Reshaping a minibinder for heat shock protein 15

The target is heat shock protein 15 from Pseudomonadota: MRLDKWLWAARFYKTRRLATDEINKGRVKVNGSEAKPARNVAVGDLLTIRKLQTIFEVEVRQLIEQRGPASVATTMYTETDESIKRREHERELRRLSPQPSSETLTSRDKRRLRDVKQGKIF

The starting design is a 90-residue minibinder: DNVEAEEERTYEDGGKTIEPIAVLDKKGILDFQVFVWDKNGSVGELDIEIENAEDIKRVIRRLEKMRDYMSPRILEDIFRVFFRMVRKRL

Folding the sequences together gives this model.
């Protein structure tokens, strides 16, 4: 079964064309190596799937060729414990992080830090 | 990322799951998919790449052939998704 078809059927990408494109960009590895969209996937293969905000690491469990509902798609793979832990940690950090005000706050922070160093405020 | 617009819906009807998916890329290619699934597996599918008016006609014909898989209201909603995405392509 082609890698691009498997990724699409497992619902990692909404269309086969998107799956093909992301593989060609090098965002998917099979057993640690970059792959081509036409590479045959086997049960037990370890896939690393780089998405914009996260990385999935999954083991192939089934080769179902049709795209079905999410309840079926999740039976096609098992996410590794390390991948799950990493994603949960990254989500918690993102929830706690101030959103893109860092550059604006940087200007305010620089002024405040200068004042502290000069003894104007504590 | 080459995606200009996308829509995805999920309907549950009479023991079937119906999922239209539309993805328009920045080059103007529209991928339109409809999947129908029941407890026994895939019941029907449509997967058409739209570049011209003939492709639009093919989608219309294929959706009409799928009408027995879903309620008229769901079919109407799927046509609305499709034409909304075609309009964005224009």
């Amino acid at each position: 079964m082609r890698l691009d078809k498997w990724l699409w059927a497992a619902r990692f990408y909404k269309t086969r064309r998107l799956a093909t494109d992301e593989i060609n960009k090098g965002r998917v590895k099979v057993n640690g190596s970059e792959a081509k969209p036409a590479r045959n996937v086997a049960v037990g293969d370890l896939l690393t799937i780089r998405k914009l905000q996260t990385i999935f690491e999954v083991e192939v469990r089934q080769l179902i060729e049709q795209r079905g509902p999410a309840s079926v798609a999740t039976t096609m793979y098992t996410e590794t414990d390390e991948s799950i832990k990493r994603r949960e940690h990254e989500r918690e950090l993102r929830r706690l992080s101030p959103q893109p005000s860092s550059e604006t706050l940087t200007s305010r922070d620089k002024r405040r830090l200068r004042d502290v160093k000069q003894g104007k405020i504590f | 990322d080459n995606v200009e617009a996308e829509e995805e819906r999920t309907y549950e009807d009479g023991g079937k799951t119906i999922e239209p998916i539309a993805v328009l890329d920045k080059k103007g290619i529209l991928d339109f998919q409809v999947f129908v699934w029941d407890k026994n597996g895939s019941v029907g599918e449509l997967d058409i790449e739209i570049e011209n008016a003939e492709d639009i006609k093919r989608v219309i014909r294929r959706l009409e052939k799928m009408r027995d898989y879903m309620s008229p209201r769901i079919l109407e909603d799927i046509f609305r998704v499709f034409f909304r995405m075609v309009r964005k392509r224009l």

The site is rich in positive charge. The target's W8, R17, L18 and K25 sit in helices, while R11, K14, T15 and the stretch from Q66 to P69 lie in loops. The binder meets this surface mainly with its first three strands, which carry a mix of acidic, polar and hydrophobic side chains.

Nothing here was made or tested, so all structures and binding effects are computed. Each variant is built on the baseline, the best design so far, and compared with it. Changes always refer to binder residues.

The first variant combines E8→L, E19→M and V23→A, and predicted affinity falls sharply. In the baseline, E8 on strand 1 forms salt bridges with the target's R11 and K14. On strand 2, E19 also pairs with R11, and V23 rests against the target's T15 and L18. The variant has no reliable pose, plausibly because it strips away both acids facing R11 while shrinking a packing side chain.

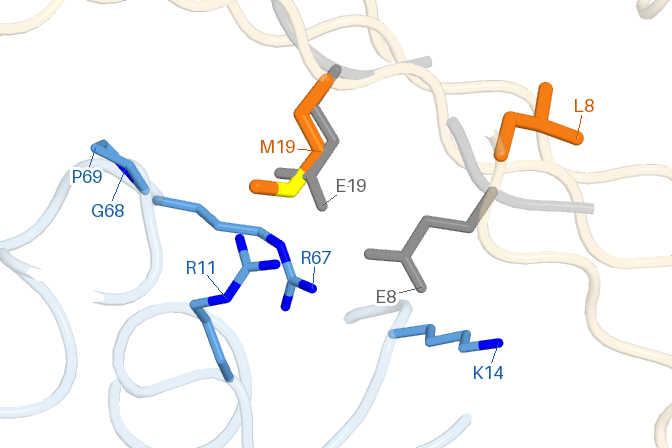
E8→L and E19→M overlaid on the earlier pose near the target's R11, K14 and R67, with old side chains gray, new ones orange and target residues blue. In every panel, a dashed line is a polar contact in that particular model; the text counts only contacts that most of the models share.

With E8→T and S42→T, predicted affinity rises. T8 trades the glutamate's salt bridges for a hydrogen bond to the target's K14, and T42, in a loop, only grazes the target's Q66, where serine packed. The pose shifts: the binder's W37 leaves the target's Q66 and V72 and gains a hydrogen bond to the backbone of R67. That new seating may outweigh the lost charge pairing. Both changes enter the baseline.

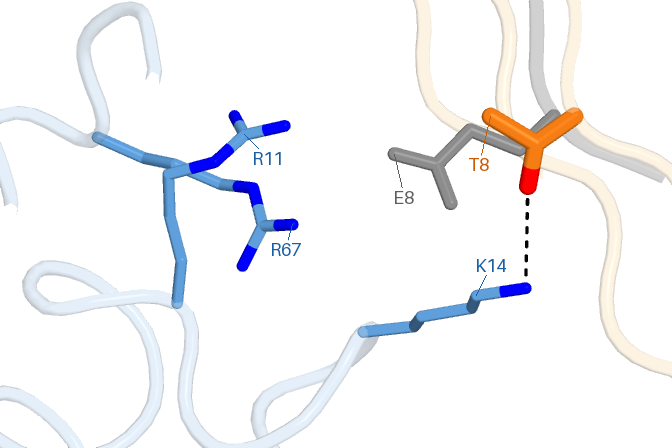
E8→T beside the target's R11, K14 and R67.

F35→Y, W37→I and D47→Y together come out far behind in the prediction. On strand 3, Y35 keeps the phenylalanine's contacts with the target's W8 and R67. On strand 4, Y47 reaches further than aspartate, packing against the target's W8 and R16 and hydrogen bonding to the R16 backbone. But I37 touches only P69, whereas tryptophan spanned the target's R67 to P69 and bonded to the backbone. Losing that broad ring is the likeliest cost, though it is not tested alone.

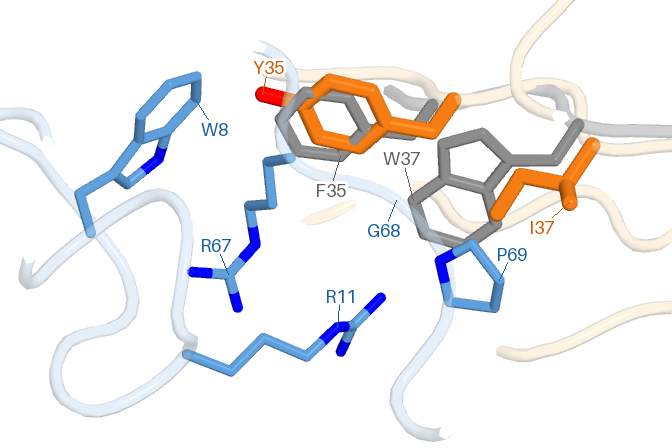
W37→I and F35→Y with the target's W8, R11 and R67 to P69.

The single change D31→Q lowers predicted affinity. D31, on strand 3, packs against the target's T15 and R17 and forms a salt bridge with the arginine. Neutral glutamine keeps only the T15 contact, which suggests that engaging R17 is an important part of this position's job.

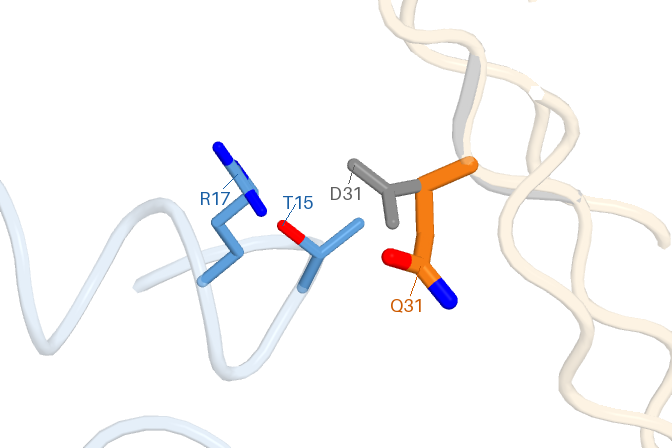
D31→Q near the target's T15 and R17, with the old binder laid onto the new pose.

A variant carrying T8→E and I21→V comes out behind in the prediction. The restored glutamate regains its salt bridges with the target's R11 and K14, and the smaller valine on strand 2 still packs on K14. However, the pose moves and the binder's E6 loses its own bridge to K14. A salt bridge added in one place can evidently come with a loss in another.

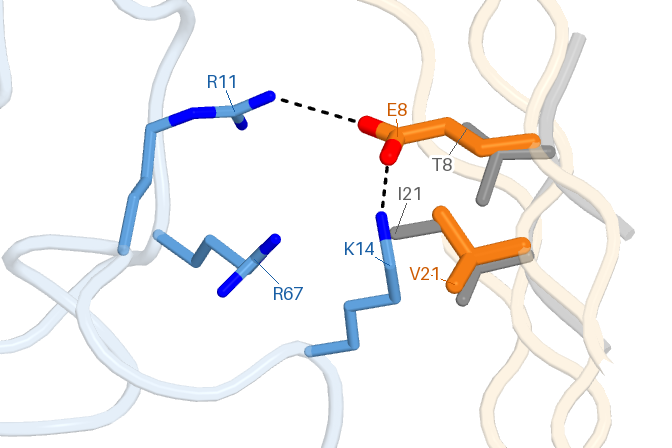
T8→E and I21→V next to the target's R11, K14 and R67.

I29→T, V43→L and A53→E leave predicted affinity about the same, and the baseline stands. Threonine packs against the target's R17 from strand 3, as isoleucine did, so a smaller, more polar branched residue seems adequate there. Position 43 on strand 4 and position 53 on helix 1 make no lasting target contact before or after.

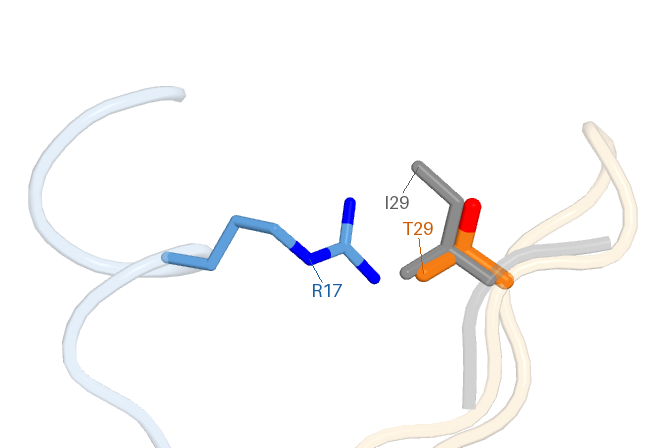
I29→T beside the target's R17.

Predicted affinity drops steeply with V3→A, E19→K and E49→A. V3, in the opening loop, had packed on the target's L18, and E49 on strand 4 had brushed R17. The most suspect change is at position 19, where a positive lysine replaces the acid paired with the target's R11. No dependable pose emerges to confirm that reading.

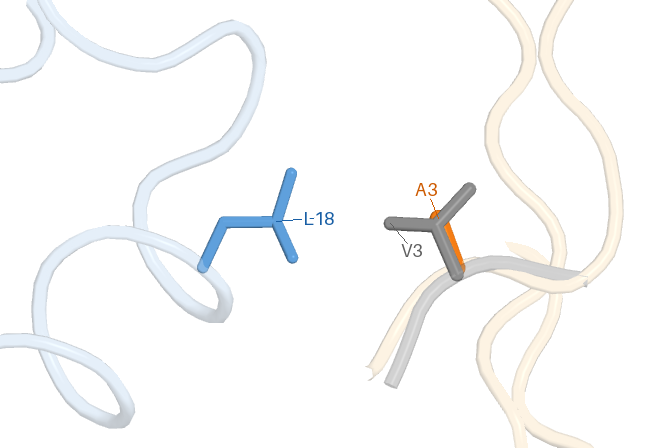
V3→A overlaid on the earlier pose near the target's L18.

The pair E19→W and W37→V also finishes far behind in the prediction, with no convincing placement on the target. Tryptophan cannot replace the glutamate's salt bridge to the target's R11, and valine has neither the breadth to cover R67 to P69 nor a side-chain hydrogen bond donor. Either loss could be responsible.

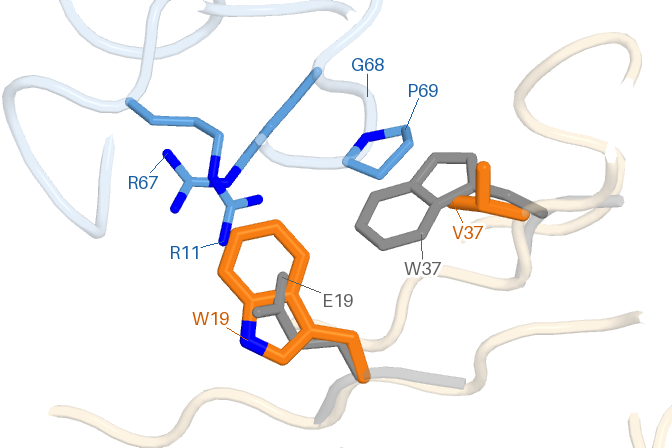
W37→V and E19→W overlaid on the earlier pose with the target's R11 and R67 to P69.

I50→V, which removes one methyl group on strand 4, raises predicted affinity. Neither residue makes steady contact with the target, so the interface does not explain the gain. A subtle effect on the binder's own packing is possible. V50 is carried forward.

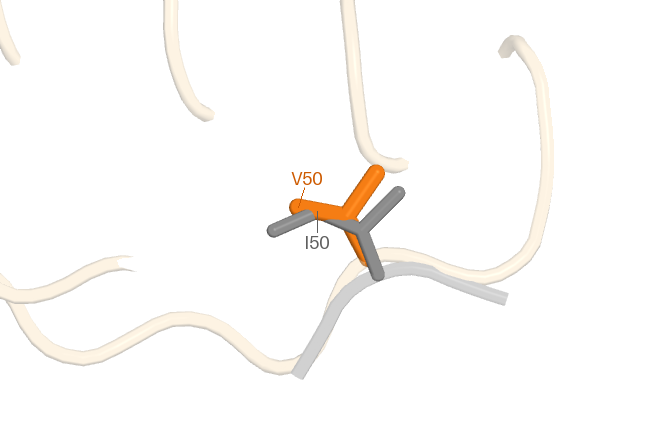
I50→V, with no target residue close enough to be drawn.

The combination of T17→L, P20→V and K65→E comes out ahead in the prediction. L17 on strand 2 just reaches the target's P69, where threonine had no steady contact in the baseline. Positions 20 and 65 stay off the interface. Elsewhere, the binder's V23 loses the target's L18, and E49 switches from a salt bridge with the target's R17 to packing against it. These contacts offer no clear explanation. Valine suits a strand better than proline, and swapping lysine for glutamate could suit a positive target, but neither idea is isolated. All three changes join the baseline.

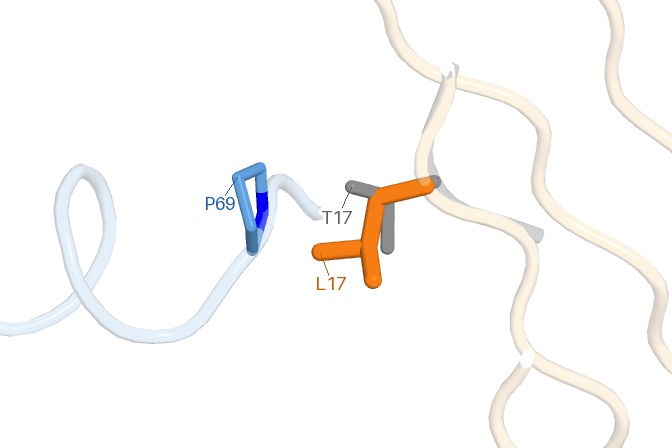
T17→L near the target's P69.

D1→E makes no real difference to predicted affinity and is not kept. The aspartate at the binder's tip skims the target's K25, and the longer glutamate skims R27 as well. Such glancing contacts seem to add little.

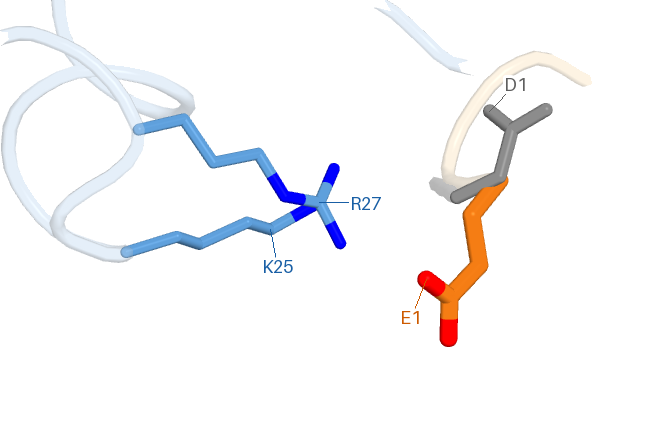
D1→E with the target's K25 and R27.

With D31→E, predicted affinity falls. Glutamate keeps the negative charge and the contact with the target's T15, yet loses both the packing and the salt bridge with R17. The binder's E49 forms a bridge to that arginine instead, apparently without making up the loss. Since glutamine and glutamate are both one carbon longer than aspartate, length seems to matter here, and charge alone is not enough.

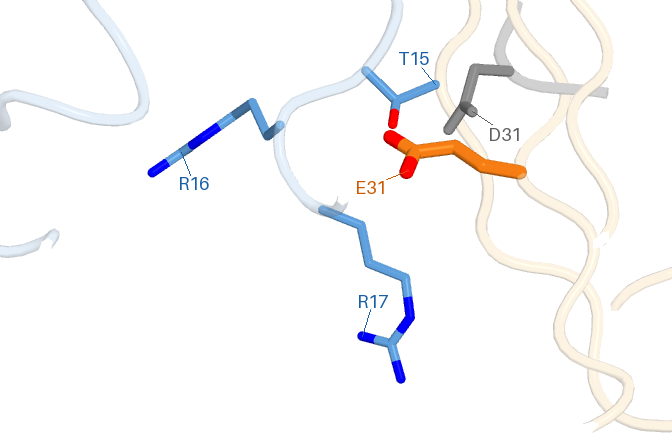
D31→E beside the target's T15, R16 and R17.

For E49→Q, the prediction is essentially level with the baseline, which stays in place. Glutamate packed against the target's R17, while glutamine touches it only lightly. This position appears secondary to D31 in holding the arginine.

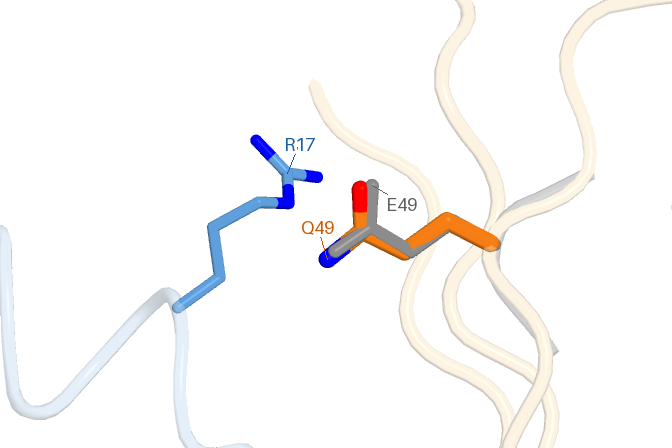
E49→Q next to the target's R17.

T8→V, F35→P and D47→H bring a large fall in predicted affinity, and the binder finds no trustworthy pose. T8 and D47 had only faint contacts, with the target's K14 and W8 respectively, while F35 packed against the target's W8 and R67. Proline removes that aromatic ring along with a backbone hydrogen bond donor in strand 3, making it the probable culprit.

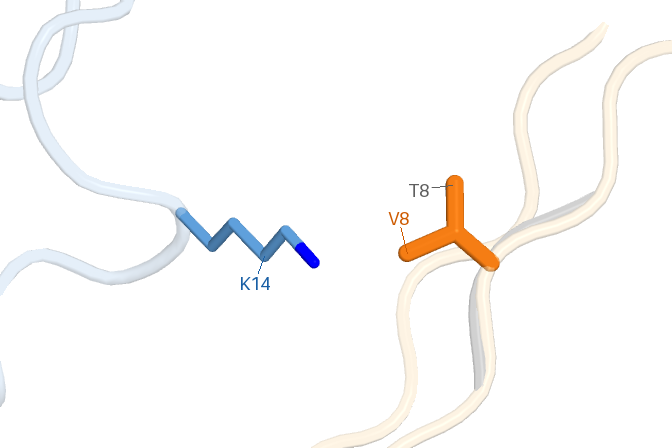
T8→V overlaid on the earlier pose near the target's K14.

A variant with E19→D and I21→K lands far behind in the prediction, again without a reliable pose. Aspartate keeps the charge but may be too short to reach the target's R11. Lysine puts a positive charge where isoleucine lay against the target's K14, inviting repulsion. The two effects cannot be separated.

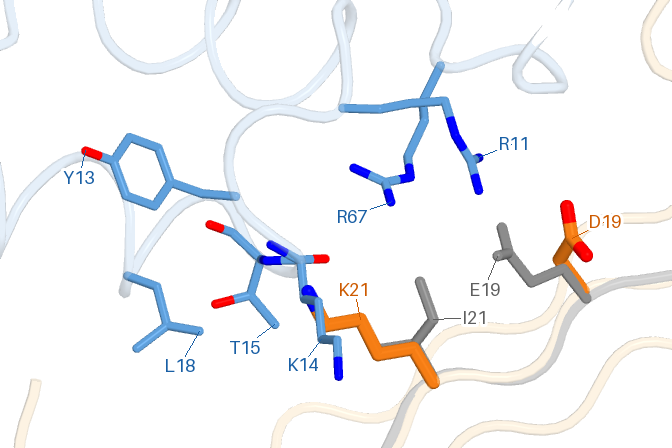
I21→K and E19→D overlaid on the earlier pose among the target's R11, K14, T15 and R67.

Predicted affinity falls a long way with I21→F, V23→A and F35→Y. F21 extends from the target's K14 to T15, but A23 loses valine's contact with T15, and Y35 holds R67 while losing W8. As the pose shifts, the binder's Q33 loses its hydrogen bond to the target's W8, and D31 stops packing on R17. Tyrosine kept its W8 contact in an earlier variant, so the reshaping of strand 2 may be what unseats it here.

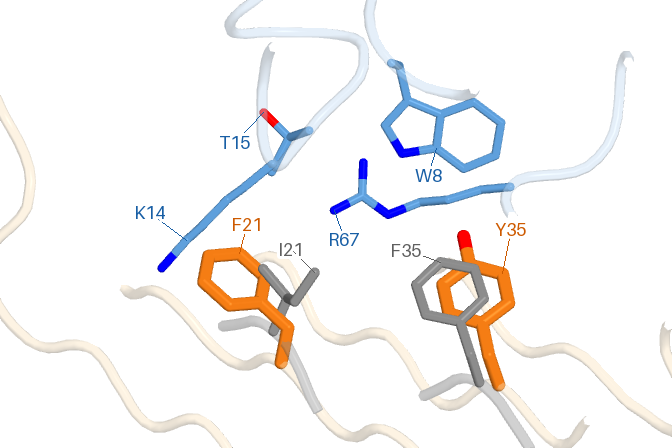
I21→F and F35→Y with the target's W8, K14, T15 and R67.

E6→D leaves predicted affinity roughly unchanged and is not adopted. The shorter acid on strand 1 preserves the salt bridge with the target's K14 and also packs against it, while the binder's T8 and V23 gain contacts with the same lysine. Unlike position 31, this one seems to accept either length.

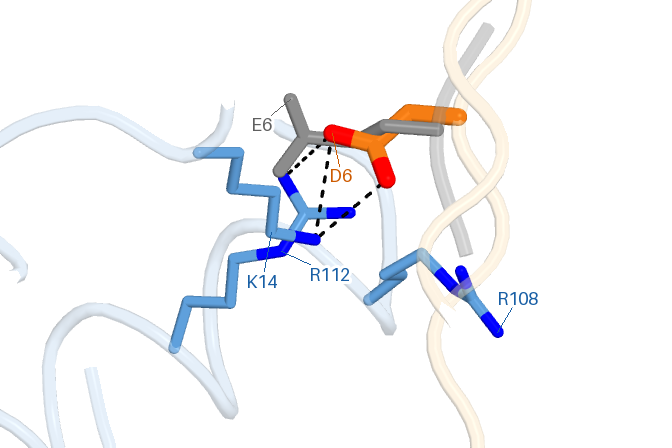
E6→D with the target's K14, R108 and R112.

E19→P with D47→E comes out far behind in the prediction and yields no credible pose. D47 only grazed the target's W8, and glutamate is a conservative replacement. Proline is the likelier cause, since it removes the salt bridge to the target's R11 and may distort strand 2.

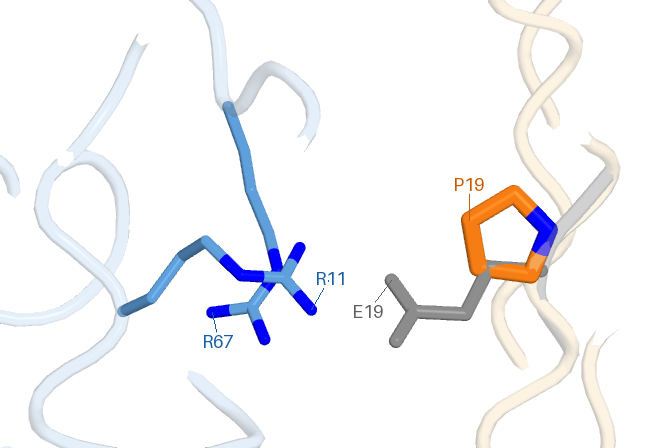
E19→P overlaid on the earlier pose near the target's R11 and R67.

The best design overall carries E8→T, T17→L, P20→V, S42→T, I50→V and K65→E. It comes out far ahead of the start in the prediction, with a confidently modelled interface.

Its sequence is: DNVEAEETRTYEDGGKLIEVIAVLDKKGILDFQVFVWDKNGTVGELDIEVENAEDIKRVIRRLEEMRDYMSPRILEDIFRVFFRMVRKRL

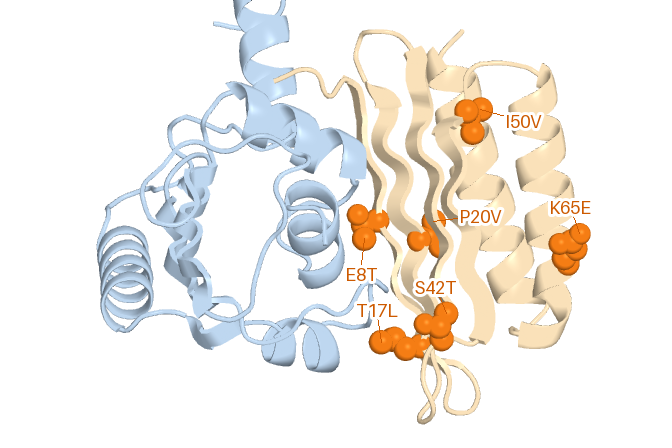
The final complex, with the target pale blue, the binder pale orange and side chains that differ from the start as orange spheres.

For this target, the predictions favor well-placed acids facing the basic residues: either glutamate or aspartate at binder position 6 for K14, aspartate at 31 for R17, supported by D25, and glutamate at 19 for R11. Every variant that replaces E19 falls far behind in the prediction, although each also carries other changes.

The modelled interface also rests on shape. The binder's I21 and V23 supply medium-sized hydrophobic side chains for the target's K14 and T15, and Q33 hydrogen bonds to the target's W8 and the K14 backbone. F35 lays an aromatic ring against W8 and R67, and W37 covers the loop from R67 to P69. Binder positions 1, 29 and 49 look more forgiving, and some favored changes lie off the interface altogether.

The predictions argue against lengthening D31 or shrinking W37, and against putting lysine opposite R11 or K14 or proline into the contacting strands, though only the D31 changes were tested alone. Nor do they reward every extra salt bridge: the favored design has threonine at position 8, where glutamate offers more charge pairing.